Target, an HNHc domain-containing protein from an uncultured Caudovirales phage: MPYAPLNKVCRELGCKNNRSKLNSFCLEHGGLQHTNEDKDNAYSNPAWRTIRRAQLSKQPLCQSCLTKGQVNSAKHVDHVFPWRHIGEHAFMHNLFQSLCHECHSHKTGQERKGVYEHYTQDGTQALTKADYGYAMTIKNNLID

Starting design, a 71-residue minibinder: QRRRFRRFSPELVRILRAIFRDIFGRDGAEDDIDWILDRYPGNPEGFRRFLRRLYRKFRRHFRRDFFDLLQ

Modelled complex:
Amino acid sequence: MPYAPLNKVCRELGCKNNRSKLNSFCLEHGGLQHTNEDKDNAYSNPAWRTIRRAQLSKQPLCQSCLTKGQVNSAKHVDHVFPWRHIGEHAFMHNLFQSLCHECHSHKTGQERKGVYEHYTQDGTQALTKADYGYAMTIKNNLID
Amino acid sequence: QRRRFRRFSPELVRILRAIFRDIFGRDGAEDDIDWILDRYPGNPEGFRRFLRRLYRKFRRHFRRDFFDLLQ
């Protein structure tokens, strides 16, 4: 017995939108989509692959673990300033850091609170969106 | 050669770089190495703990003569 909704219209009272593929509601009213739509073509860009490879070559150990004197291999190259918070230009114009899976998950959790952790030789910095401009100015001055 | 290694003996620096190159490849881990060379001079116990953790993670890349140096 098929249980897929037969009606193509959202079940919310008065709504004229098409339902989502996975339930009886449109995306505005609780519809569901396959999670693969969250993948970003920016990460398939060859320039990103070059950045990721270069960062992991320079710092293959998790930087957060290094601040604690621990040794773990990095699995992610993390944008210190989450580019979805800053804007699309920050995908390429950023600071990058090497993190293991656990530390990347932690850092991502802090981003939802507006705190961008940067793990450096001097310890962990707690940055915010407002620090982006200054951080990029300092980075550019160190690259001659 | 990187500056900032004056606090470690040149021999220990060479051996540390050789271990990292064996683990991570010819051009690997230069920023990790700089981090270590900057962080641990004056903290020998912290350095030994770090090396034991590195050893546990990458046992097959450590040679017998490295442990002779630590003694």

The site combined exposed backbone with hydrophobic side chains. Target S57 and K58, at the end of a helix, formed backbone hydrogen bonds with binder residues 29 to 32, and the target loop residues P60 and L61 met the binder's first helix. The binder's second helix lay against target Q63, L66, T67, T120 and Q121, while its third covered target G69 and V71.

All structures and binding outcomes here were predicted by a computer model, not measured. Each step changed the parent sequence, meaning the best binder found up to that point.

## Step 1: F24V, A29Y and W35T

Binder F24 rested on target P60 and L61, and A29 touched target P60 and bonded to the backbone of S57. Binder W35 spanned target Q63, L66, T67, T120 and Q121. Together, F24V, A29Y and W35T gave a large predicted loss, and the binder could not be placed reliably. Shrinking two aromatics probably removed packing, while tyrosine may have crowded the loop.

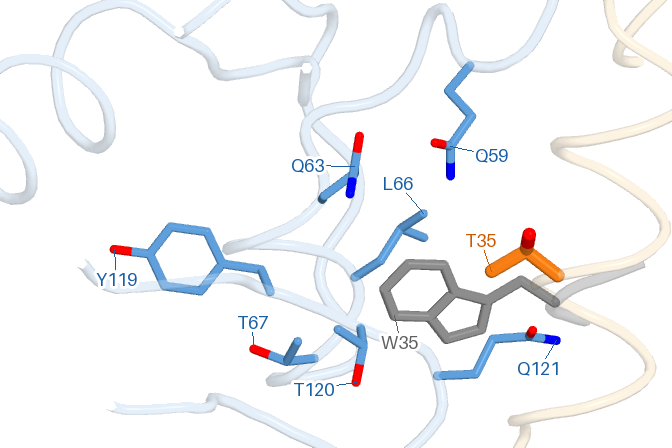
W35T is overlaid on the parent pose near target L66, T67 and Q121, with the old side chain gray, the new one orange and target residues blue. Throughout, dashed lines are the polar contacts of just the one model drawn; a bond that most other predictions lack is treated as absent in the text.

## Step 2: E30Q

E30Q removed a charge at the start of the binder's second helix, where E30 made a backbone hydrogen bond with target K58. The predicted loss was large, with no dependable pose. A backbone contact does not explain this, although acidic residues often stabilize the first turn of a helix.

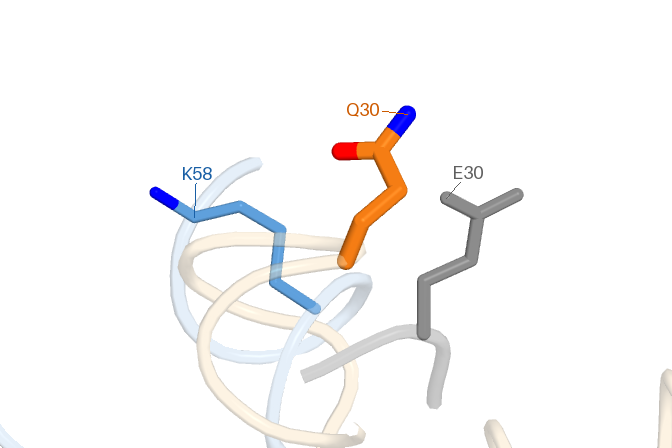
E30Q is overlaid on the parent pose beside target K58.

## Step 3: A29G

A29G took the methyl group from the binder loop residue that bonded to target S57 and leaned on P60. Predicted binding fell sharply, and the binder's position became uncertain. Lost packing or added flexibility may have been costly in this sequence.

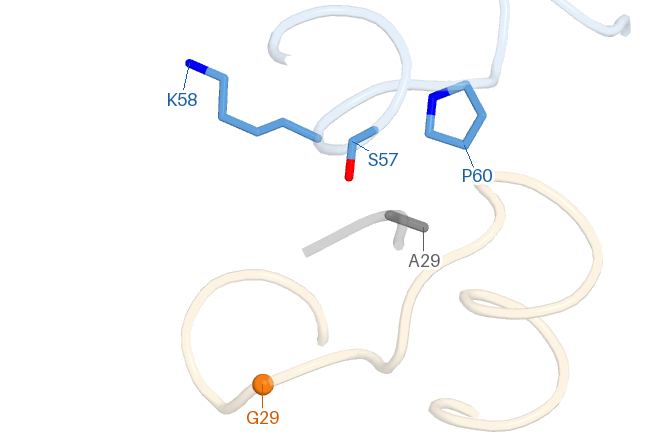
A29G is overlaid on the parent pose near target S57, K58 and P60.

## Step 4: D32S

D32S put a small, neutral side chain early in the second helix. Binder D32 had bonded to the backbone of target K58 and L61 and packed against Q59 and L61. The result was a predicted gain, and D32S entered the parent sequence.

Serine traded those contacts for a hydrogen bond to target Q59. Elsewhere, binder K57 gained a hydrogen bond to target N72, and binder D38 came near the like charge of target D122. A hydroxyl may be easier to bury beside target L61 than a carboxylate, which holds water tightly.

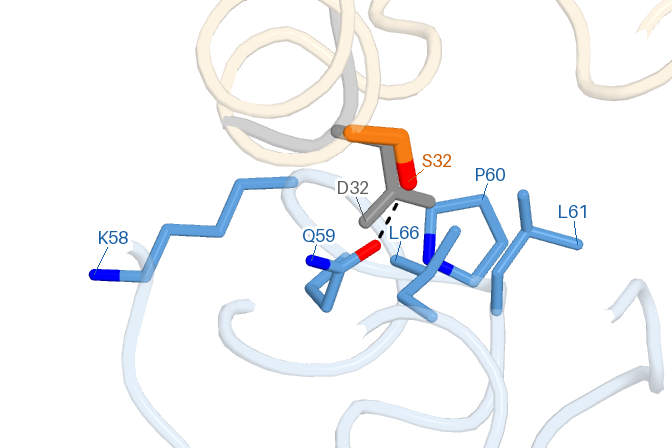
D32S is shown with target K58, Q59, P60 and L61.

## Step 5: D38Y, Y40H and F58N

Binder D38 sat near target D122, Y40 grazed target G69, and F58 lightly touched target V71 and S73. Combining D38Y, Y40H and F58N brought a large predicted loss and no trustworthy pose. Any relief of charge repulsion was apparently outweighed, perhaps because the replaced aromatics supported the binder's own fold.

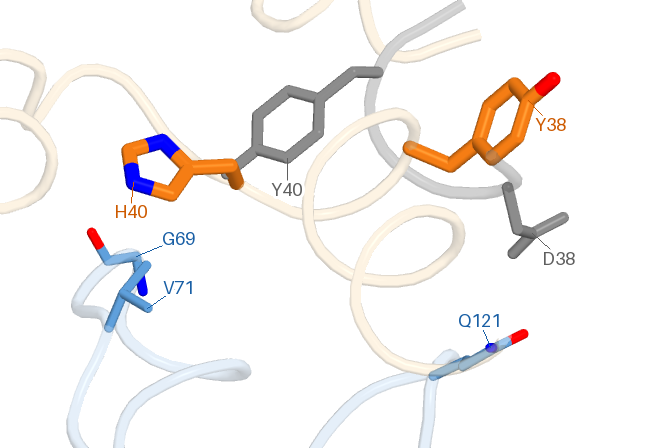
D38Y and Y40H are shown with target G69, V71 and Q121.

## Step 6: A29G, W35F and R39K

A29G again trimmed the residue beside target S57 and P60. W35F shrank the ring lying across target Q63, L66, T67 and Y119 to Q121, and R39K replaced an arginine bonded to the backbone of target T67. This produced a predicted gain, and all three changes were carried forward.

Binder G29 kept its bond to target S57 but left P60, F35 packed against target L66, T67, T120 and Q121, and K39 retained the backbone bond. Binder D38 now met target Q121 and was no longer close to D122, while hydrogen bonds from binder D34 to target Q121 and binder K57 to target N72 disappeared. The smaller side chains may have let the helix settle with less repulsion. Since A29G alone had been a loss, its effect seemed to depend on the surrounding sequence.

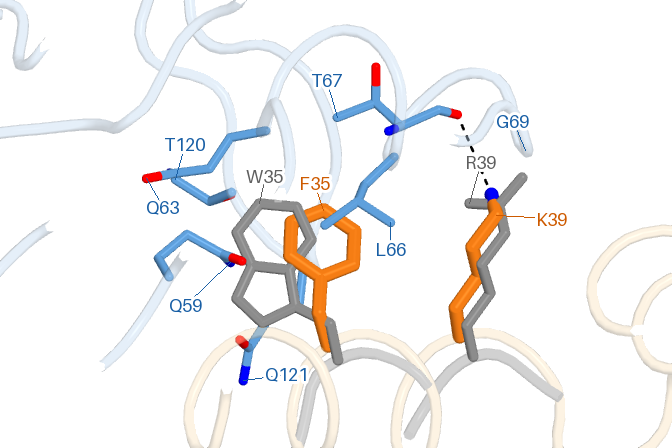
W35F and R39K are shown with target L66, T67, T120 and Q121.

## Step 7: L54Y

L54Y enlarged a leucine in the binder's third helix that lay against target V71. A large predicted loss followed, leaving the complex poorly defined. The space between helix and target was probably too tight for a rigid ring with a polar tip.

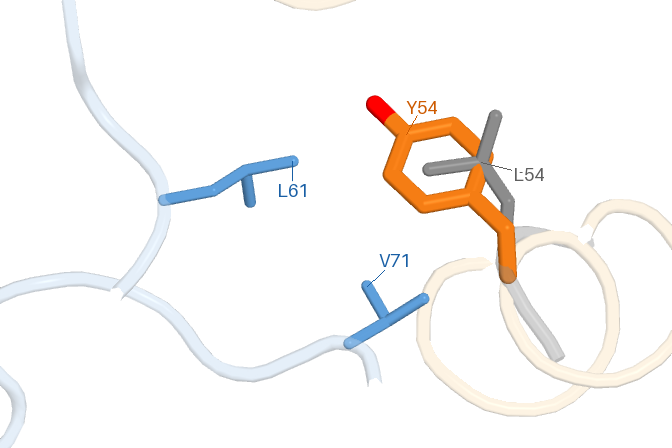
L54Y is overlaid on the parent pose near target L61 and V71.

## Step 8: F24Y, S32T and K39Q

Binder F24 covered target P60 and L61, S32 bonded to target Q59 and now touched L61, and K39 bonded to the backbone of target T67. With F24Y, S32T and K39Q, the predicted loss was severe and no reliable pose emerged. Threonine's extra methyl or glutamine's shorter reach could have contributed, but neither was tested alone.

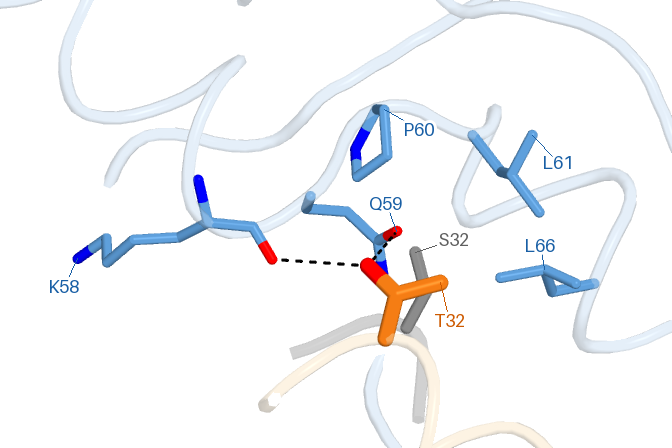
S32T is shown with target K58, Q59, P60 and L61.

## Step 9: G29W, D31Q and L54E

G29W added bulk at the backbone bond to target S57. D31Q altered a residue that bonded to target K58 and packed against K58 and Q59, and L54E charged the contact with target V71. The variant suffered a large predicted loss and could not be positioned with confidence. Crowding in the loop and a charge against valine were both plausible causes.

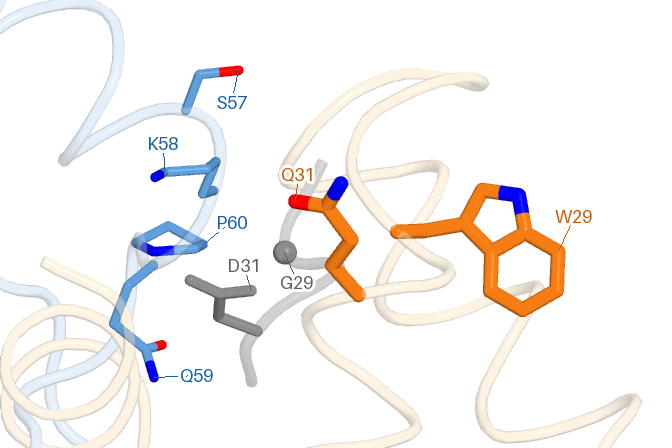
G29W and D31Q are overlaid on the parent pose near target S57, K58 and Q59.

## Step 10: G29F, S32T and F35Q

Binder G29 held target S57, S32 met target Q59 and L61, and F35 covered target L66, T67, T120 and Q121. G29F, S32T and F35Q led to a steep predicted loss, without a clear binding arrangement. Glutamine likely made a poor substitute for a flat hydrophobic ring, though the added bulk at 29 and 32 may also have mattered.

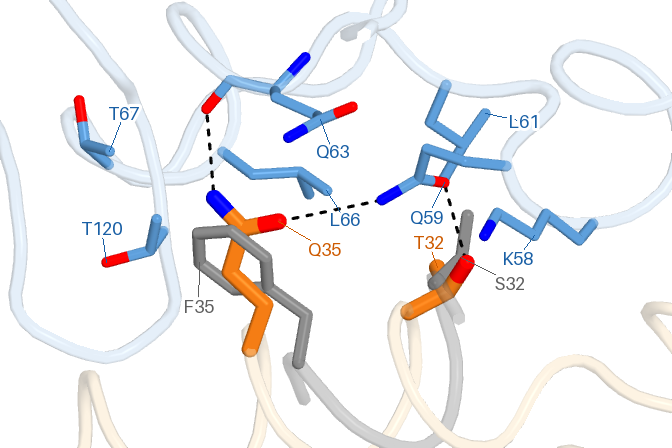
F35Q and S32T are shown with target Q59, L61, L66 and T67.

## Step 11: F24M, S32A and F58D

F24M replaced the ring on target P60 and L61, S32A removed the hydroxyl facing target Q59, and F58D replaced a ring that by now touched target L61. The model predicted a large loss and found no convincing pose. Together, the changes probably stripped hydrophobic cover from target L61 and sacrificed a hydrogen bond.

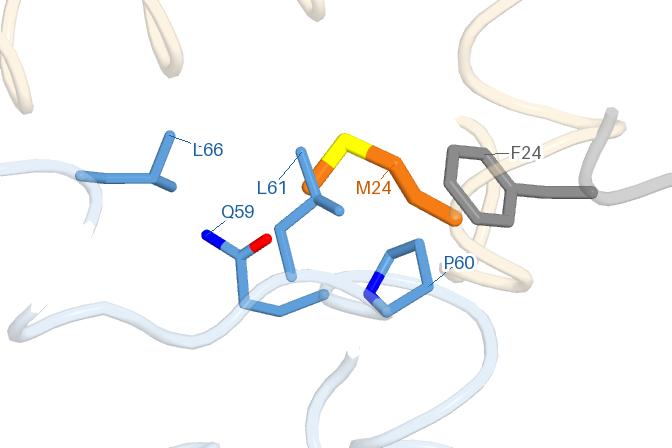
F24M is overlaid on the parent pose near target P60 and L61.

## Step 12: D34K

D34K reversed the charge of a residue in the second helix that had no lasting target contact. Predicted binding was essentially unchanged, so the parent sequence stayed. The lysine found no steady partner either, although binder F35 picked up target Y119. The side chain at 34 probably faced solvent.

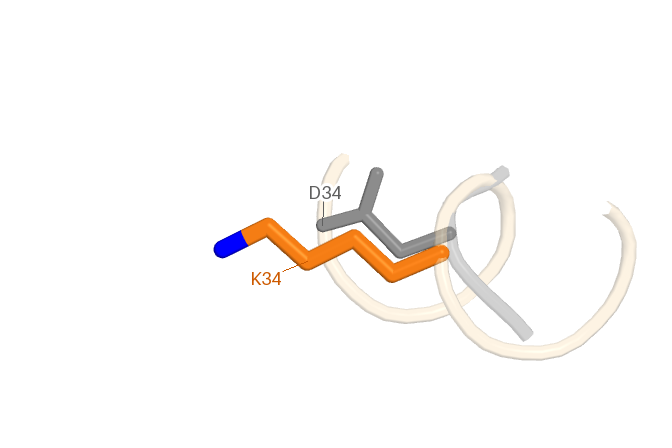
D34K is shown with no target residue close enough to draw.

## Step 13: G28T, S32N and R53W

Binder G28 brushed target S57, S32 engaged target Q59 and L61, and R53 bonded to the backbone of target G69. G28T, S32N and R53W caused a large predicted loss, with the pose left uncertain. Threonine may have strained the loop, asparagine may have fitted poorly, and tryptophan would struggle to copy arginine's flexible reach.

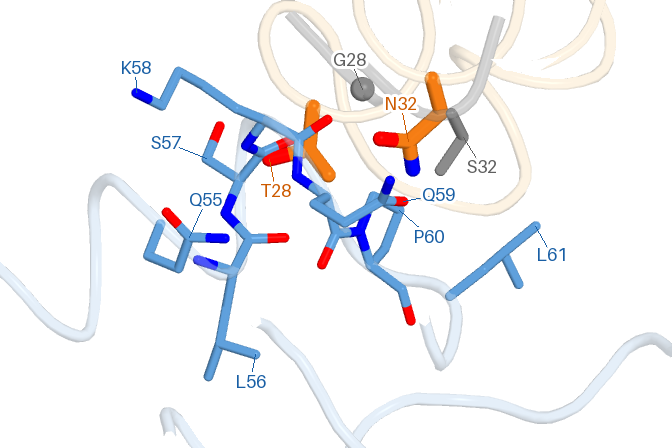
S32N and G28T are overlaid on the parent pose near target S57, Q59 and L61.

## Step 14: E30D, S32K and F58M

E30D shortened the residue whose backbone bonded to target K58. S32K placed a long, charged side chain by target Q59 and L61, and F58M replaced a ring on target L61. The predicted loss was heavy, and no contacts could be trusted. Lysine close to target K58 might have been both crowded and repelled, though its share of the loss was unknown.

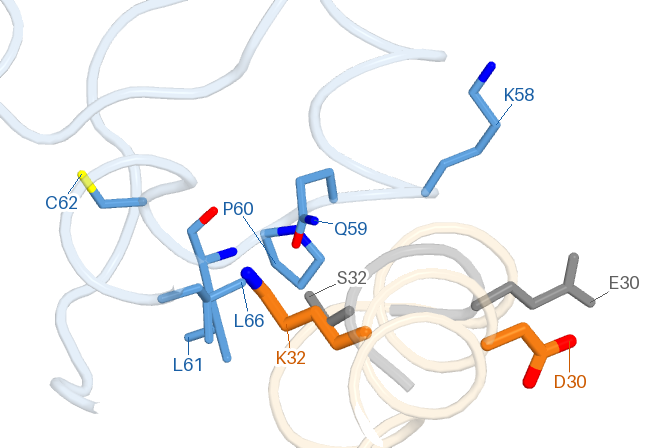
S32K and E30D are overlaid on the parent pose near target K58, Q59 and L61.

## Step 15: F24L

F24L exchanged the first helix's ring on target P60 and L61 for a smaller hydrophobic group. It gave a predicted loss. Leucine still reached target P60 but not L61, and new contacts from binder F20 to target P60 and binder D34 to target Q121 did not compensate. Aromatic rings stack well against proline, which may explain why hydrophobicity alone fell short.

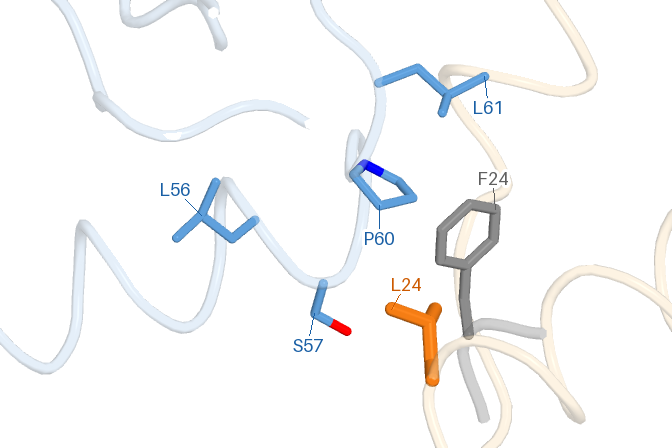
F24L is shown with target S57, P60 and L61.

## Step 16: G29D, D38S and K57R

Binder G29 bonded to target S57, D38 rested against target Q121, and K57 lay on target V71. G29D, D38S and K57R resulted in a large predicted loss and no settled pose. The loop may have had little room for aspartate, but every larger residue tried at 29 came with other changes.

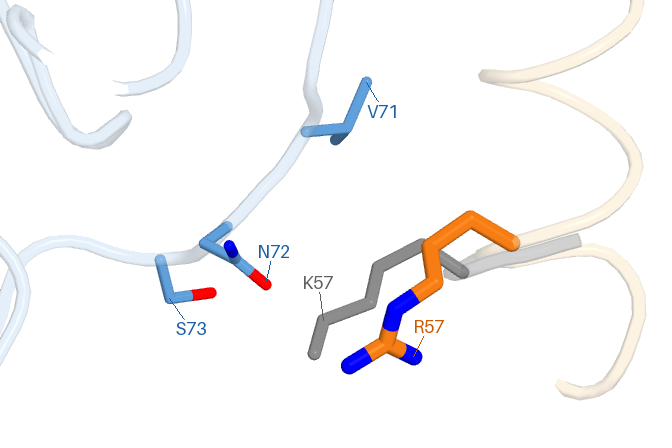
K57R is overlaid on the parent pose near target V71, N72 and S73.

## Step 17: F24Y, D27H and G42N

F24Y added a hydroxyl to the ring on target P60 and L61. In the binder's loops, D27H replaced a residue that skimmed target S57, and G42N one with no steady contact. The combination yielded a predicted gain and became the parent sequence.

Binder Y24 kept target P60 but not L61, H27 still only skimmed target S57, and N42 found no partner. Binder F35 exchanged target T67 for Y119, and binder K39 added packing against target Q121. These contacts did not single out a cause. Because F24Y was tolerated here, the loss in step 8 may have owed more to S32T or K39Q.

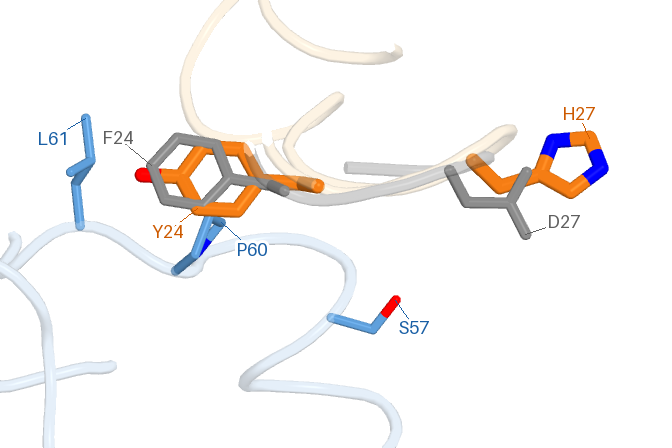
F24Y and D27H are shown with target S57, P60 and L61.

## Step 18: R6P, E30Q and F58L

Binder R6 had no regular target contact, E30 bonded to the backbone of target K58, and F58 now only grazed target V71. R6P, E30Q and F58L produced a large predicted loss.

Binder Q30 kept the backbone bond, L58 packed against target L61 and V71, and K57 gained hydrogen bonds to target V71 and N72. Binder F35 returned from target Y119 to T67, while K39 lost its bond to target T67 and F50 left target L66. New contacts therefore did not guarantee a better prediction. E30Q was a reasonable suspect, given its result alone in step 2.

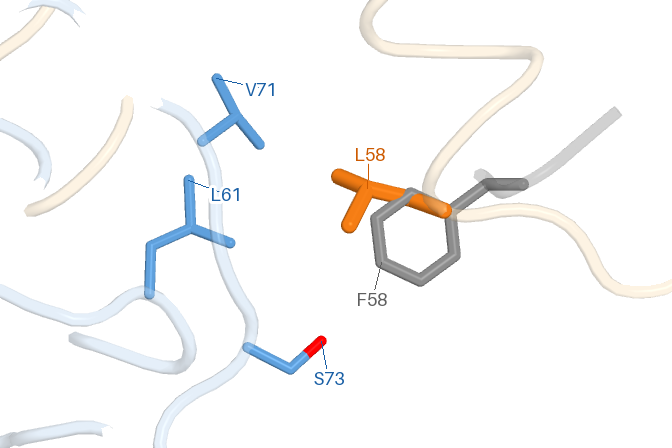
F58L is shown near target L61, V71 and S73, with the parent overlaid on the new pose.

## Step 19: R2D

R2D reversed a charge near the binder's N-terminus, where arginine made no persistent target contact. Predicted binding held about level, and the change was not kept. Aspartate also made no steady contact, as expected for a position outside the interface.

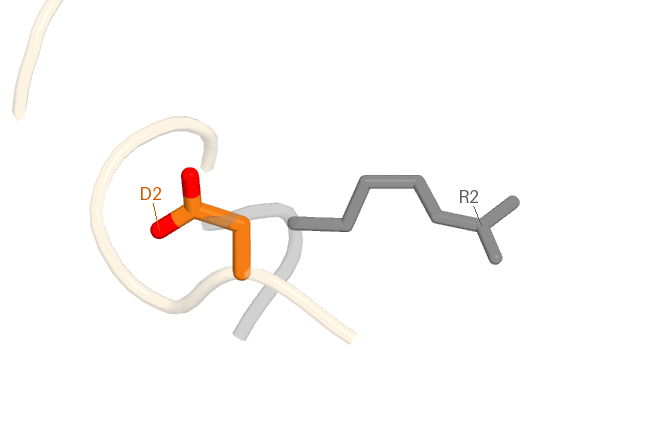
R2D is shown with no target residue near enough to draw.

## The resulting design

The best design came from step 17 and showed a large predicted gain over the start, with a confidently modelled interface. It carried F24Y, D27H, A29G, D32S, W35F, R39K and G42N.

Final sequence: QRRRFRRFSPELVRILRAIFRDIYGRHGGEDSIDFILDKYPNNPEGFRRFLRRLYRKFRRHFRRDFFDLLQ

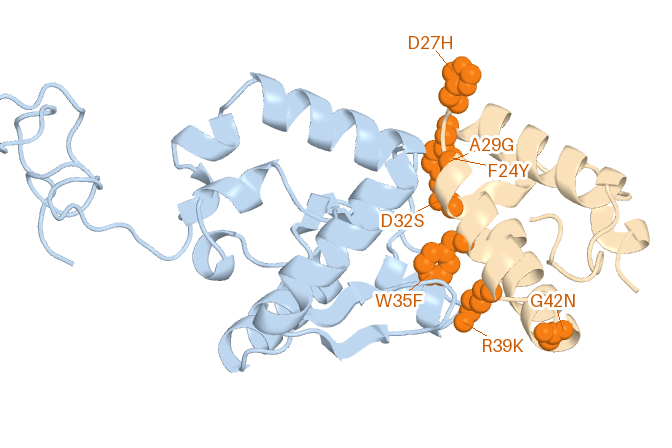
The final complex is shown with the target pale blue, the binder pale orange and the side chains that differ from the start as orange spheres.

The predictions favored a binder whose residues 29 to 31 paired with the backbone of target S57 and K58. That stretch did best with a small residue at 29, glutamate at 30 and aspartate retained at 31, followed by serine at 32 to bond with target Q59. Glycine at 29 was accepted only alongside other changes, and D32S was the only gain traced to a single change.

They also favored aromatic rings at binder 24, against target P60, and at binder 35, across target L66 and Y119 to Q121. Binder F20 and F50, never varied, covered target L61 and L66 respectively, and F50, L54 and K57 surrounded target V71. Long hydrogen-bond donors at binder 39 and 53 reached the backbone of target T67 and G69.

The clearest things to avoid were leucine at binder 24, glutamine at 30 and tyrosine at 54. Evidence from combined changes also argued against bulk at 29 or 32, polar residues at 35 and replacing F58. Charge reversals at binder 2 and 34 made no appreciable difference to predicted binding.